The target was the DUF86 domain-containing protein from Nostoc.

Target sequence: MTNPEDTMYSLKAEASLQEREIESQLQLAKQLTTQHPELALLYSWSLVEATLRLIAQKEELSLERFDPRYLVKKLAIEGVISKSEYQLLMNALPLRNSIAHGFKTTQITQNSVYELIELTEQLLRSLHTADEAD

Starting antibody Fv, numbered sequentially along each chain: VH: QVQLVQSGSELKKPGASVRISCKASGYSIKFGYSNWVRQAPGQGLEWMGWILAREGKRTYAQAFTGRFVFSLDTSVNTAYLQINSLEAGDTAVYYCARSLHFSPNYLDYWGQGTLVTVSS VL: QSALTQPPSASGSPGQSVTISCTGTSSDIGGYDGVSWYQQHPGSAPKLIIYEVSKRASGVPDRFSGSKSGNTASLTVSGLQAEDEADYYCSSGASGDRIVFGGGTKLTVL

Folding the sequences together gives this model.
């Protein structure tokens, strides 16, 4: 997992490994979506939440609470996410909570899962684009 | 803590170009809109448009769809307005202003303004 | 063309209240939940004072208040002070992913 070369860049390298891990897991979430949309929703939520926490860490935003509702509201206030992205996340959170508690739901569509995946990809790109001119 | 600092005043001849910079500190320009607002001498505020770094999207108000170009350099946290083929009617103060991605429709921090004077 | 109509001037004596109107249409003020007001002193950049119709920006005294009814927004400055003499602009989101400004109101403190 770690080697001597990585020690010189440990903080940057560690963040890059987390980002690449999320990217690879997004591909797995896409594969799950057609056959296992409830599992794919849970997984996609975990990936978007991890990405939001990485952004908060990189931008040195203090997170006073751990709950996902606070996280989403905090990042909306800080301007990380748009109003439509906020609404998408706030619509998905109750569905994720229902599945996590073992309740059946018929409200999950493949499109709603793909929307979470696409948002996660967009947010990951924002972590990489700090130094480029438009 | 949030601050927008613009480049200095410019005196130009018709037909020239000008590039105005707007350097931000205390926040990252990739998390919001960089807005441009024009104010001709003795006149009101005109919204020229905005650029959003995260999505690479530019919107220009109709009057500004030709000779005006918005750009960003996130590596130096700076927004730019370029005005090409300057006309005497471009004489104005140009402001940059921030709005957040979540709430784009109000401008919470403004640069000090850059006076561009176009005369023969 | 200005999309929002403001009176060109308003005035009041120290300690009085003044209300500045801002009238638009259903495609801006009437259709959007965010009206903002800006104060501009001579030689200075505009400063946000009211956002989302009635919320005061940080550091703005509570004598500034905003409201909206239909297509008309209002800024009220109560307890007028000499430093309130400035130009005031309303603004709204508008259809087509745009912002529009009012023409501005010069507030004079007598």
């Amino acid at each position: 997992m770690t080697n001597p070369e990585d020690t010189m860049y440990s903080l940057k390298a560690e963040a890059s490994l987390q980002e690449r891990e999320i990217e690879s897991q997004l591909q797995l979430a896409k594969q799950l979506t057609t056959q296992h949309p409830e599992l794919a929703l849970l997984y996609s939520w975990s990936l978007v939440e991890a990405t939001l926490r990485l952004i908060a860490q990189k931008e040195e935003l203090s997170l006073e609470r751990f709950d996902p509702r606070y996280l989403v509201k905090k990042l909306a206030i800080e301007g990380v996410i748009s109003k439509s992205e906020y609404q998408l996340l706030m619509n998905a959170l109750p569905l994720r909570n229902s599945i996590a508690h073992g309740f059946k739901t018929t409200q999950i569509t493949q499109n709603s899962v793909y929307e979470l995946i696409e948002l996660t990809e967009q947010l990951l790109r924002s972590l990489h684009t700090a130094d480029e001119a438009d | 803590q949030v601050q927008l600092v613009q480049s200095g005043s410019e005196l130009k001849k018709p037909g020239a170009s000008v590039r105005i910079s707007c350097k931000a500190s205390g926040y990252s320009i990739k998390f919001g809109y960089s807005n441009w607002v024009r104010q001709a001498p003795g006149q009101g505020l005109e919204w020229m448009g905005w650029i959003l770094a995260r999505e690479g999207k530019r919107t220009y108000a109709q009057a500004f769809t030709g000779r005006f170009v918005f750009s960003l350099d996130t590596s130096v946290n700076t927004a730019y307005l370029q005005i090409n083929s300057l006309e005497a009617g471009d004489t104005a103060v140009y402001y940059c202003a921030r709005s957040l991605h979540f709430s784009p429709n109000y401008l919470d921090y403004w640069g000090q303004g850059t006076l561009v004077t176009v005369s023969s | 063309q200005s999309a929002l109509t403001q009176p060109p001037s308003a005035s009041g004596s120290p300690g009085q209240s003044v209300t500045i109107s801002c009238t638009g249409t259903s495609s801006d003020i009437g259709g959007y939940d965010g009206v903002s007001w800006y104060q501009q002193h001579p030689g200075s950049a505009p400063k946000l004072i009211i956002y989302e119709v009635s919320k005061r920006a940080s550091g703005v005294p509570d004598r500034f208040s905003g409201s909206k009814s239909g297509n008309t927004a209002s800024l009220t400055v109560s307890g007028l002070q000499a430093e309130d003499e400035a130009d005031y602009y309303c603004s709204s989101g508008a259809s087509g992913d745009r912002i529009v400004f009012g023409g501005g109101t010069k507030l004079t403190v007598l």

All structures and binding effects described here, however plausible, were computed and not measured.

## Variant 1

Heavy Ser28His replaced a CDR-H1 serine that only grazed target Glu59. Grafting it onto the template, initially the starting design, greatly loosened the predicted grip. No reliable bound structure emerged, and the serine's minimal contact did not explain the loss.

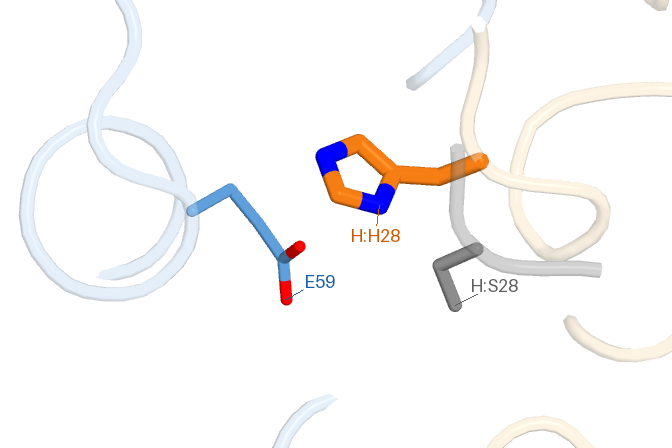
Heavy Ser28His near target Glu59, with the old side chain gray, the new one orange and target residues blue. Only one of the repeated predictions is pictured each time, with dashes for its possible hydrogen bonds; the text follows the consensus of the predictions, so the two can differ.

## Variant 2

Heavy Phe102Trp enlarged a CDR-H3 ring that lay against target Ala76, Ser82, Lys83 and Tyr86. In this variant, predicted binding was much weaker than in the template. The complex could not be modelled with confidence, possibly because the larger indole did not fit the space occupied by phenylalanine.

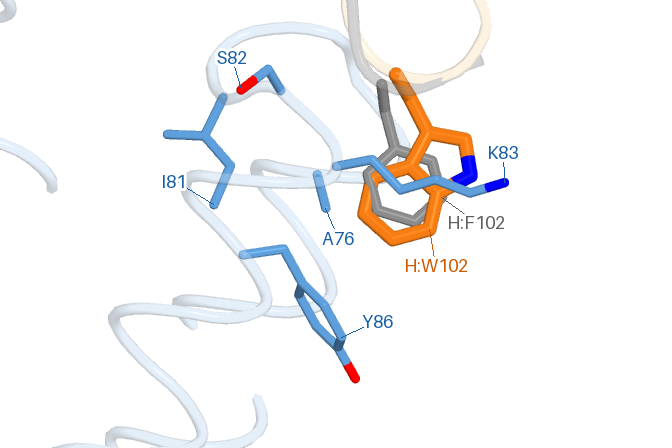
Heavy Phe102Trp with target Ala76, Ile81, Ser82, Lys83 and Tyr86.

## Variant 3

In heavy Ser28His/Gly32Arg/Leu100Asn, the original Ser28 brushed target Glu59, Gly32 had no stable contact, and Leu100 rested on target Gly79. Given these changes, binding was expected to improve, and this variant became the template.

Heavy Arg32 formed a salt bridge with target Glu59 and a hydrogen bond to the Glu78 backbone. Heavy His28 packed against target Glu59 and hydrogen-bonded to the Lys58 backbone, while heavy Asn100 kept the Gly79 contact. Heavy His101 and Phe102 gained backbone-to-backbone hydrogen bonds with target Gly79 and Ile81, respectively. Two salt bridges disappeared: heavy Lys30 to target Glu59, and light Asp33 to target Lys83.

Arginine's reach and charge plausibly suited this acidic patch, but no single change could be credited. His28 had been unfavorable alone, so its effect apparently depended on the accompanying changes.

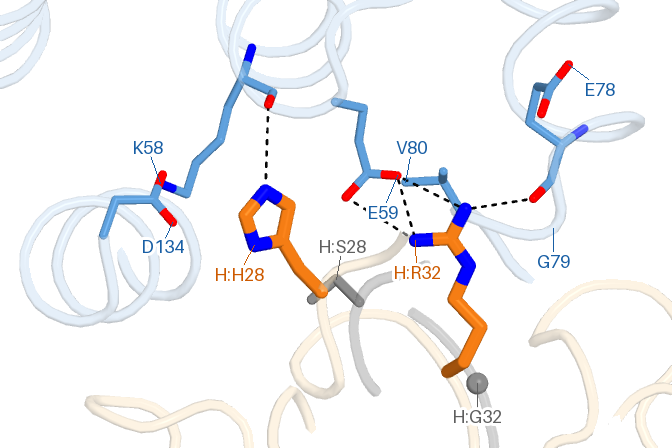
Heavy Gly32Arg and Ser28His with target Lys58, Glu59, Glu78, Gly79, Val80 and Asp134.

## Variant 4

Heavy Phe31Asn/Arg54Lys/Asn100Tyr altered all three heavy CDRs. Phe31 had packed against target Ile55, Glu59 and Val80, and Asn100 against Gly79. Arg54 had paired with target Glu85, hydrogen-bonded to the Val80 backbone and touched Ser126. The combination was judged highly unfavorable for predicted binding and gave no dependable pose. Loss of both a nonpolar ring and arginine's branched hydrogen-bonding group may have contributed, although the three effects were inseparable.

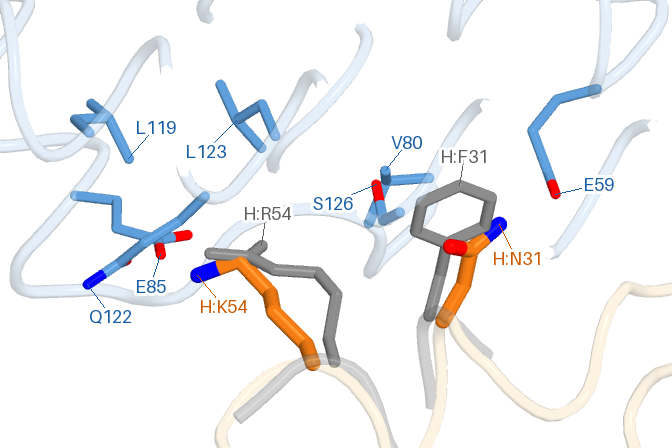
Heavy Arg54Lys and Phe31Asn, overlaid on the template pose, with target Glu59, Val80, Glu85, Gln122 and Ser126.

## Variant 5

Heavy Glu55Met replaced a CDR-H2 glutamate lying near the similarly charged target Glu85. Introducing it tightened the modelled grip, and the change was carried forward. Heavy Met55 packed against target Gln122, to which heavy Arg54 gained a hydrogen bond. The neutral side chain probably relieved repulsion between the two acids.

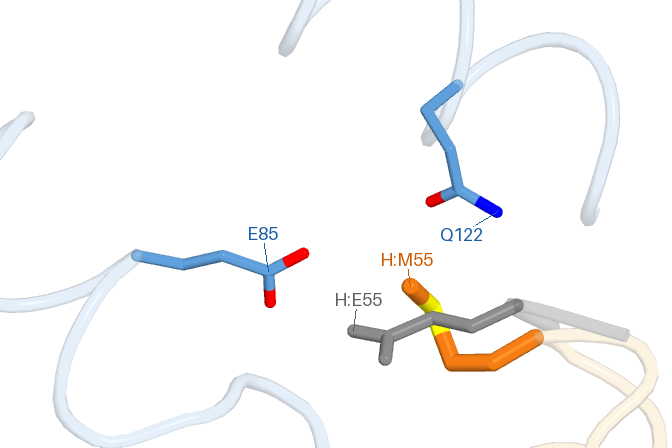
Heavy Glu55Met with target Glu85 and Gln122.

## Variant 6

Heavy Phe31Gly/Arg32Lys/Arg58Leu replaced Phe31, which contacted target Ile55, Lys58, Glu59 and Val80; Arg32, which bonded to target Glu59 and Glu78; and Arg58, which made a salt bridge and other contacts with target Asp134. The computed association was far weaker than the template's, with no trustworthy pose. Glycine offered no side chain for packing, lysine fewer hydrogen-bond donors and leucine no charge, and any of these could have mattered.

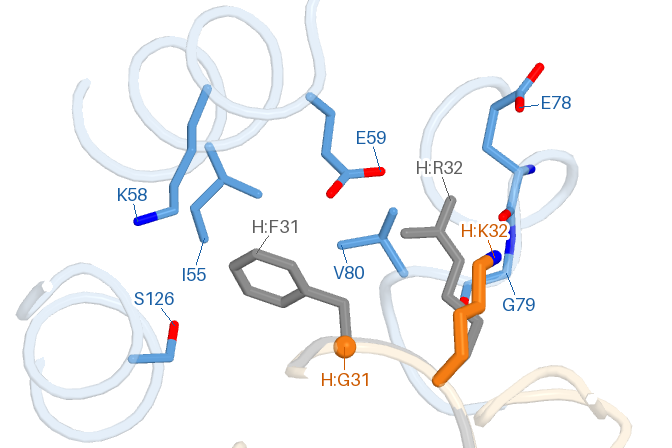
Heavy Phe31Gly and Arg32Lys, overlaid on the template pose, with target Ile55, Lys58, Glu59, Glu78 and Val80.

## Variant 7

Heavy Phe31Trp enlarged the ring lying against target Ile55, Lys58, Glu59 and Val80. With this change, binding was expected to diminish. Heavy Trp31 kept all but the Lys58 contact, reached target Ser126 and hydrogen-bonded to Glu59. Heavy Arg54 gained hydrogen bonds to target Ser126, while heavy His28 exchanged its bond to the target Lys58 backbone for one to Glu59. These gains did not account for the decline, which may have reflected a poorer steric fit.

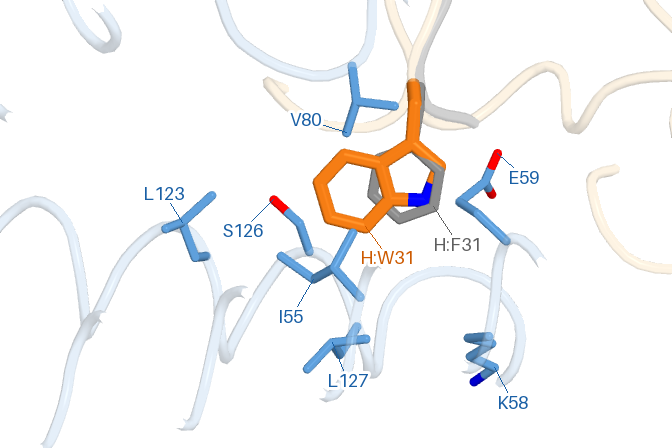
Heavy Phe31Trp with target Ile55, Lys58, Glu59, Val80 and Ser126.

## Variant 8

In heavy Lys30Arg/Phe31Leu/Phe102His, the original Lys30 sat near the positive target Lys58, touched Ser126 and hydrogen-bonded to the Ser126 and His128 backbones. Phe31 covered target Ile55, Lys58, Glu59 and Val80, and Phe102 met Ala76, Lys83 and Tyr86. The set was a large setback for predicted binding.

Heavy Arg30 kept only the bond to target Ser126, and heavy Leu31 reached only Glu59 and Val80, whereas heavy His102 preserved the phenylalanine's contacts. Heavy His28 lost its bond to target Lys58, and heavy Arg54 and Met55 lost Gln122. Thinner packing by CDR-H1 and CDR-H2 was a possible cause, not attributable to one change.

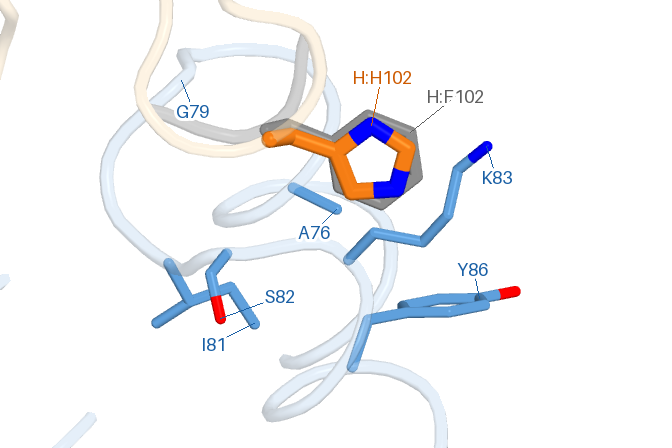
Heavy Phe102His with target Ala76, Ile81, Ser82, Lys83 and Tyr86.

## Variant 9

Heavy Phe102Glu replaced the ring contacting target Ala76, Lys83 and Tyr86, at a position whose backbone bonded to Ile81. Placing it on the template sharply weakened the predicted hold, and the binding mode was unresolved. Despite the nearby target Lys83, a carboxylate was probably a poor substitute for aromatic packing.

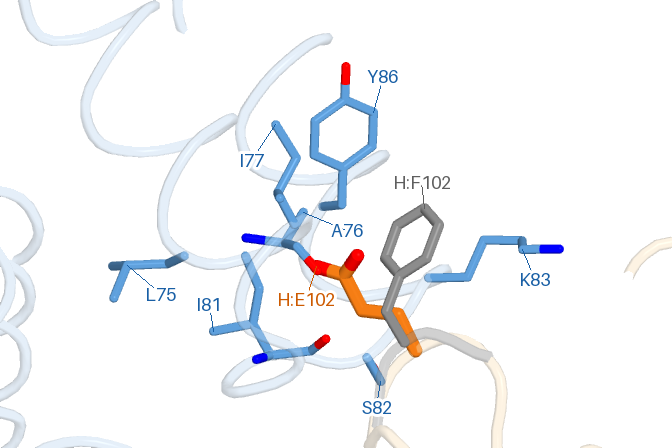
Heavy Phe102Glu, overlaid on the template pose, with target Ala76, Ile81, Lys83 and Tyr86.

## Variant 10

Heavy Arg32Asn/Arg54His/Asn100Ser replaced the arginines paired with target Glu59 and Glu85, respectively, and the asparagine resting on Gly79. This variant was predicted to bind much less strongly than the template.

Heavy Asn32 only skimmed target Glu78 and Gly79, and heavy Ser100 had no persistent contact. Heavy His54 still reached target Val80 and Ser126 but not Glu85 or Gln122. Among other shifts, heavy Lys30 regained its salt bridge to target Glu59. That apparently could not offset the loss of both arginine salt bridges and the other contacts.

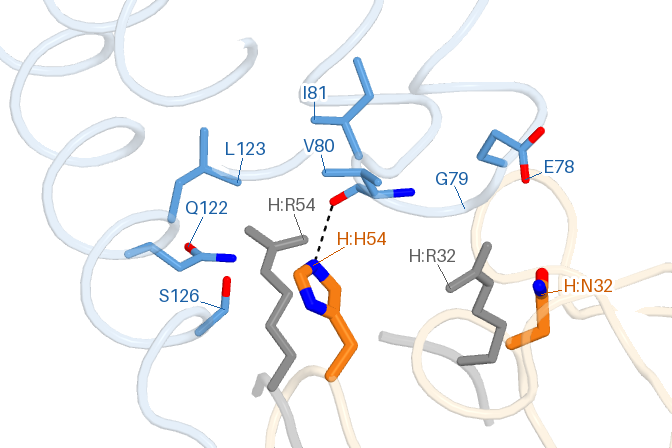
Heavy Arg54His and Arg32Asn with target Glu78, Gly79, Val80, Gln122 and Ser126.

## Variant 11

Heavy Arg54Ile removed the side chain engaging target Val80, Glu85, Gln122 and Ser126. Given this change, greatly reduced binding was expected, and no credible complex was obtained. Short, nonpolar isoleucine could supply neither the salt bridge nor the side-chain hydrogen bonds, suggesting that arginine mattered here in its own right.

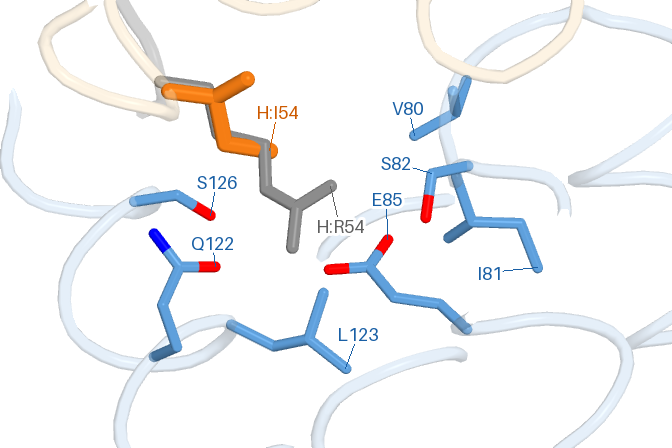
Heavy Arg54Ile, overlaid on the template pose, with target Val80, Glu85, Gln122 and Ser126.

## Variant 12

Heavy Lys30Ile replaced the lysine that lay near target Lys58 and bonded to the Ser126 and His128 backbones. The change counted as a gain for predicted binding and entered the template.

Heavy Ile30 packed against target Ser126 and Thr129. Heavy His28 traded its hydrogen bond to target Lys58 for packing there and gained hydrogen bonds to Glu59. Heavy Phe31 lost target Lys58, and heavy Arg58 lost its salt bridge to target Asp134. Relief of charge repulsion, together with nonpolar packing on the helix, probably outweighed these losses.

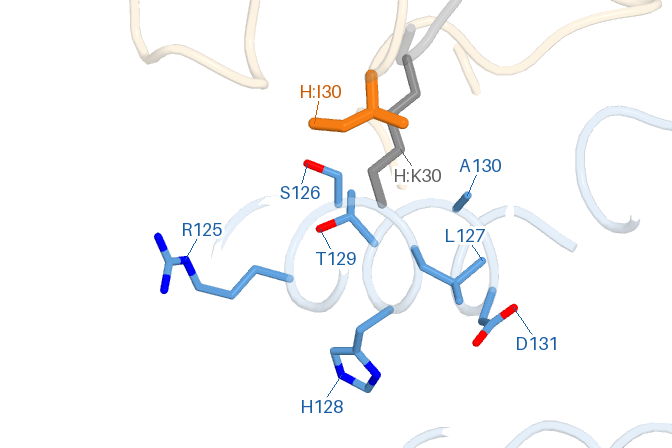
Heavy Lys30Ile with target Ser126, His128, Thr129 and Ala130.

## Variant 13

Heavy His28Glu replaced a histidine that packed against target Lys58 and Ala130 and hydrogen-bonded to Glu59 and Asp134. Adding it to the template greatly loosened the computed grip. Heavy Glu28 still touched target Lys58 and Glu59, keeping a backbone hydrogen bond to the latter, but lost Ala130 and Asp134. A negative charge was probably ill suited to a position near two target acids.

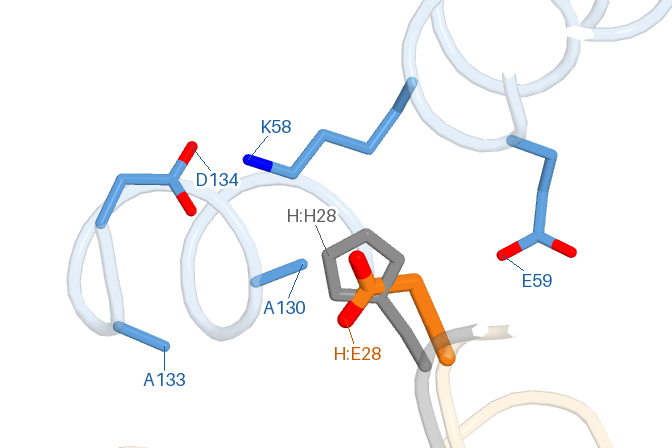
Heavy His28Glu with target Lys58, Glu59, Ala130 and Asp134.

## Variant 14

Heavy Tyr27Gln/Phe31Leu/Phe102Leu replaced three aromatic residues. Tyr27 had marginal contact with target Glu59, Phe31 met Ile55, Glu59, Val80 and Ser126, and Phe102 met Ala76, Ser82, Lys83 and Tyr86. Predicted binding was far weaker than in the template, and no convincing pose was found. Leucine may have lacked the flat surface these sites required, although Tyr27Gln could also have contributed.

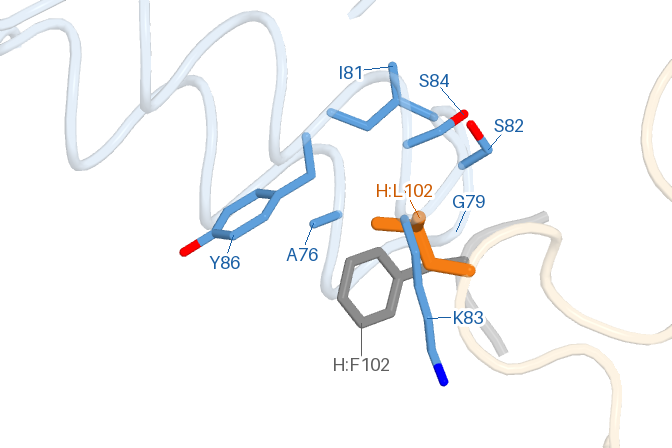
Heavy Phe102Leu, overlaid on the template pose, with target Ala76, Ser82, Lys83 and Tyr86.

## Variant 15

Heavy Phe102Asp replaced the same ring beside target Ala76, Ser82, Lys83 and Tyr86. With this change, binding was expected to fall steeply, and the antibody could not be placed reliably. As with glutamate, lost packing and the cost of burying a charge were likely reasons.

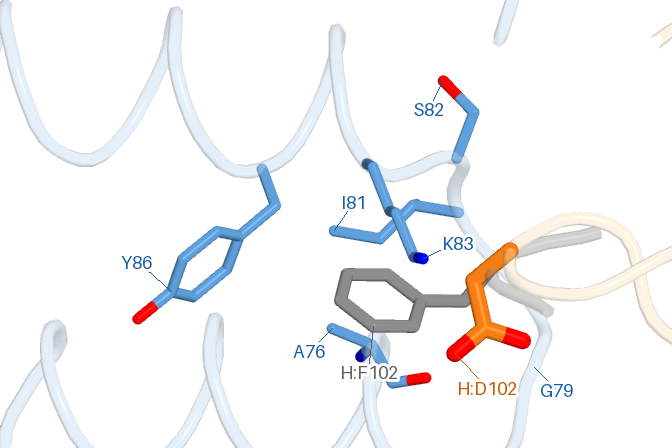
Heavy Phe102Asp with target Ala76, Ile81, Ser82, Lys83 and Tyr86.

## Final design and target preferences

The best design was variant 12, carrying heavy Ser28His/Lys30Ile/Gly32Arg/Glu55Met/Leu100Asn. It had a confidently modelled interface and was predicted to bind far better than the starting design.

Final sequence: VH: QVQLVQSGSELKKPGASVRISCKASGYHIIFRYSNWVRQAPGQGLEWMGWILARMGKRTYAQAFTGRFVFSLDTSVNTAYLQINSLEAGDTAVYYCARSNHFSPNYLDYWGQGTLVTVSS VL: QSALTQPPSASGSPGQSVTISCTGTSSDIGGYDGVSWYQQHPGSAPKLIIYEVSKRASGVPDRFSGSKSGNTASLTVSGLQAEDEADYYCSSGASGDRIVFGGGTKLTVL

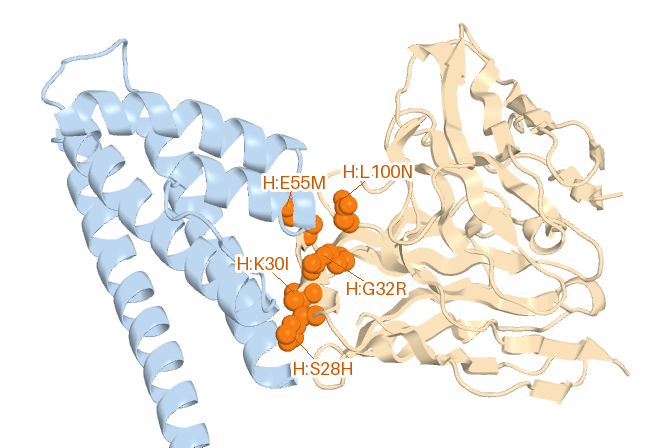
The final complex, with the target pale blue, the antibody pale orange and side chains differing from the start shown as orange spheres.

The predictions favored an interface carried by the heavy chain, with phenylalanine at heavy 31 against target Ile55 and Val80, and at heavy 102 against target Ala76, Lys83 and Tyr86. They also favored arginine at heavy 32 and 54, paired with target Glu59 and Glu85, although Arg32 was only tested alongside other changes. Heavy Asn100, His101 and Phe102 lay along the target Gly79–Ser82 loop, the latter two forming backbone hydrogen bonds to it.

Nonpolar residues were preferred where like charges had met: isoleucine at heavy 30 and methionine at heavy 55. Met55 no longer made a steady contact in the final model, so removing the acid may have been its main benefit. Histidine suited heavy 28 only in the remodelled setting. The predictions argued against tryptophan at heavy 31 or 102, acids at heavy 28 or 102, and a short nonpolar side chain at heavy 54.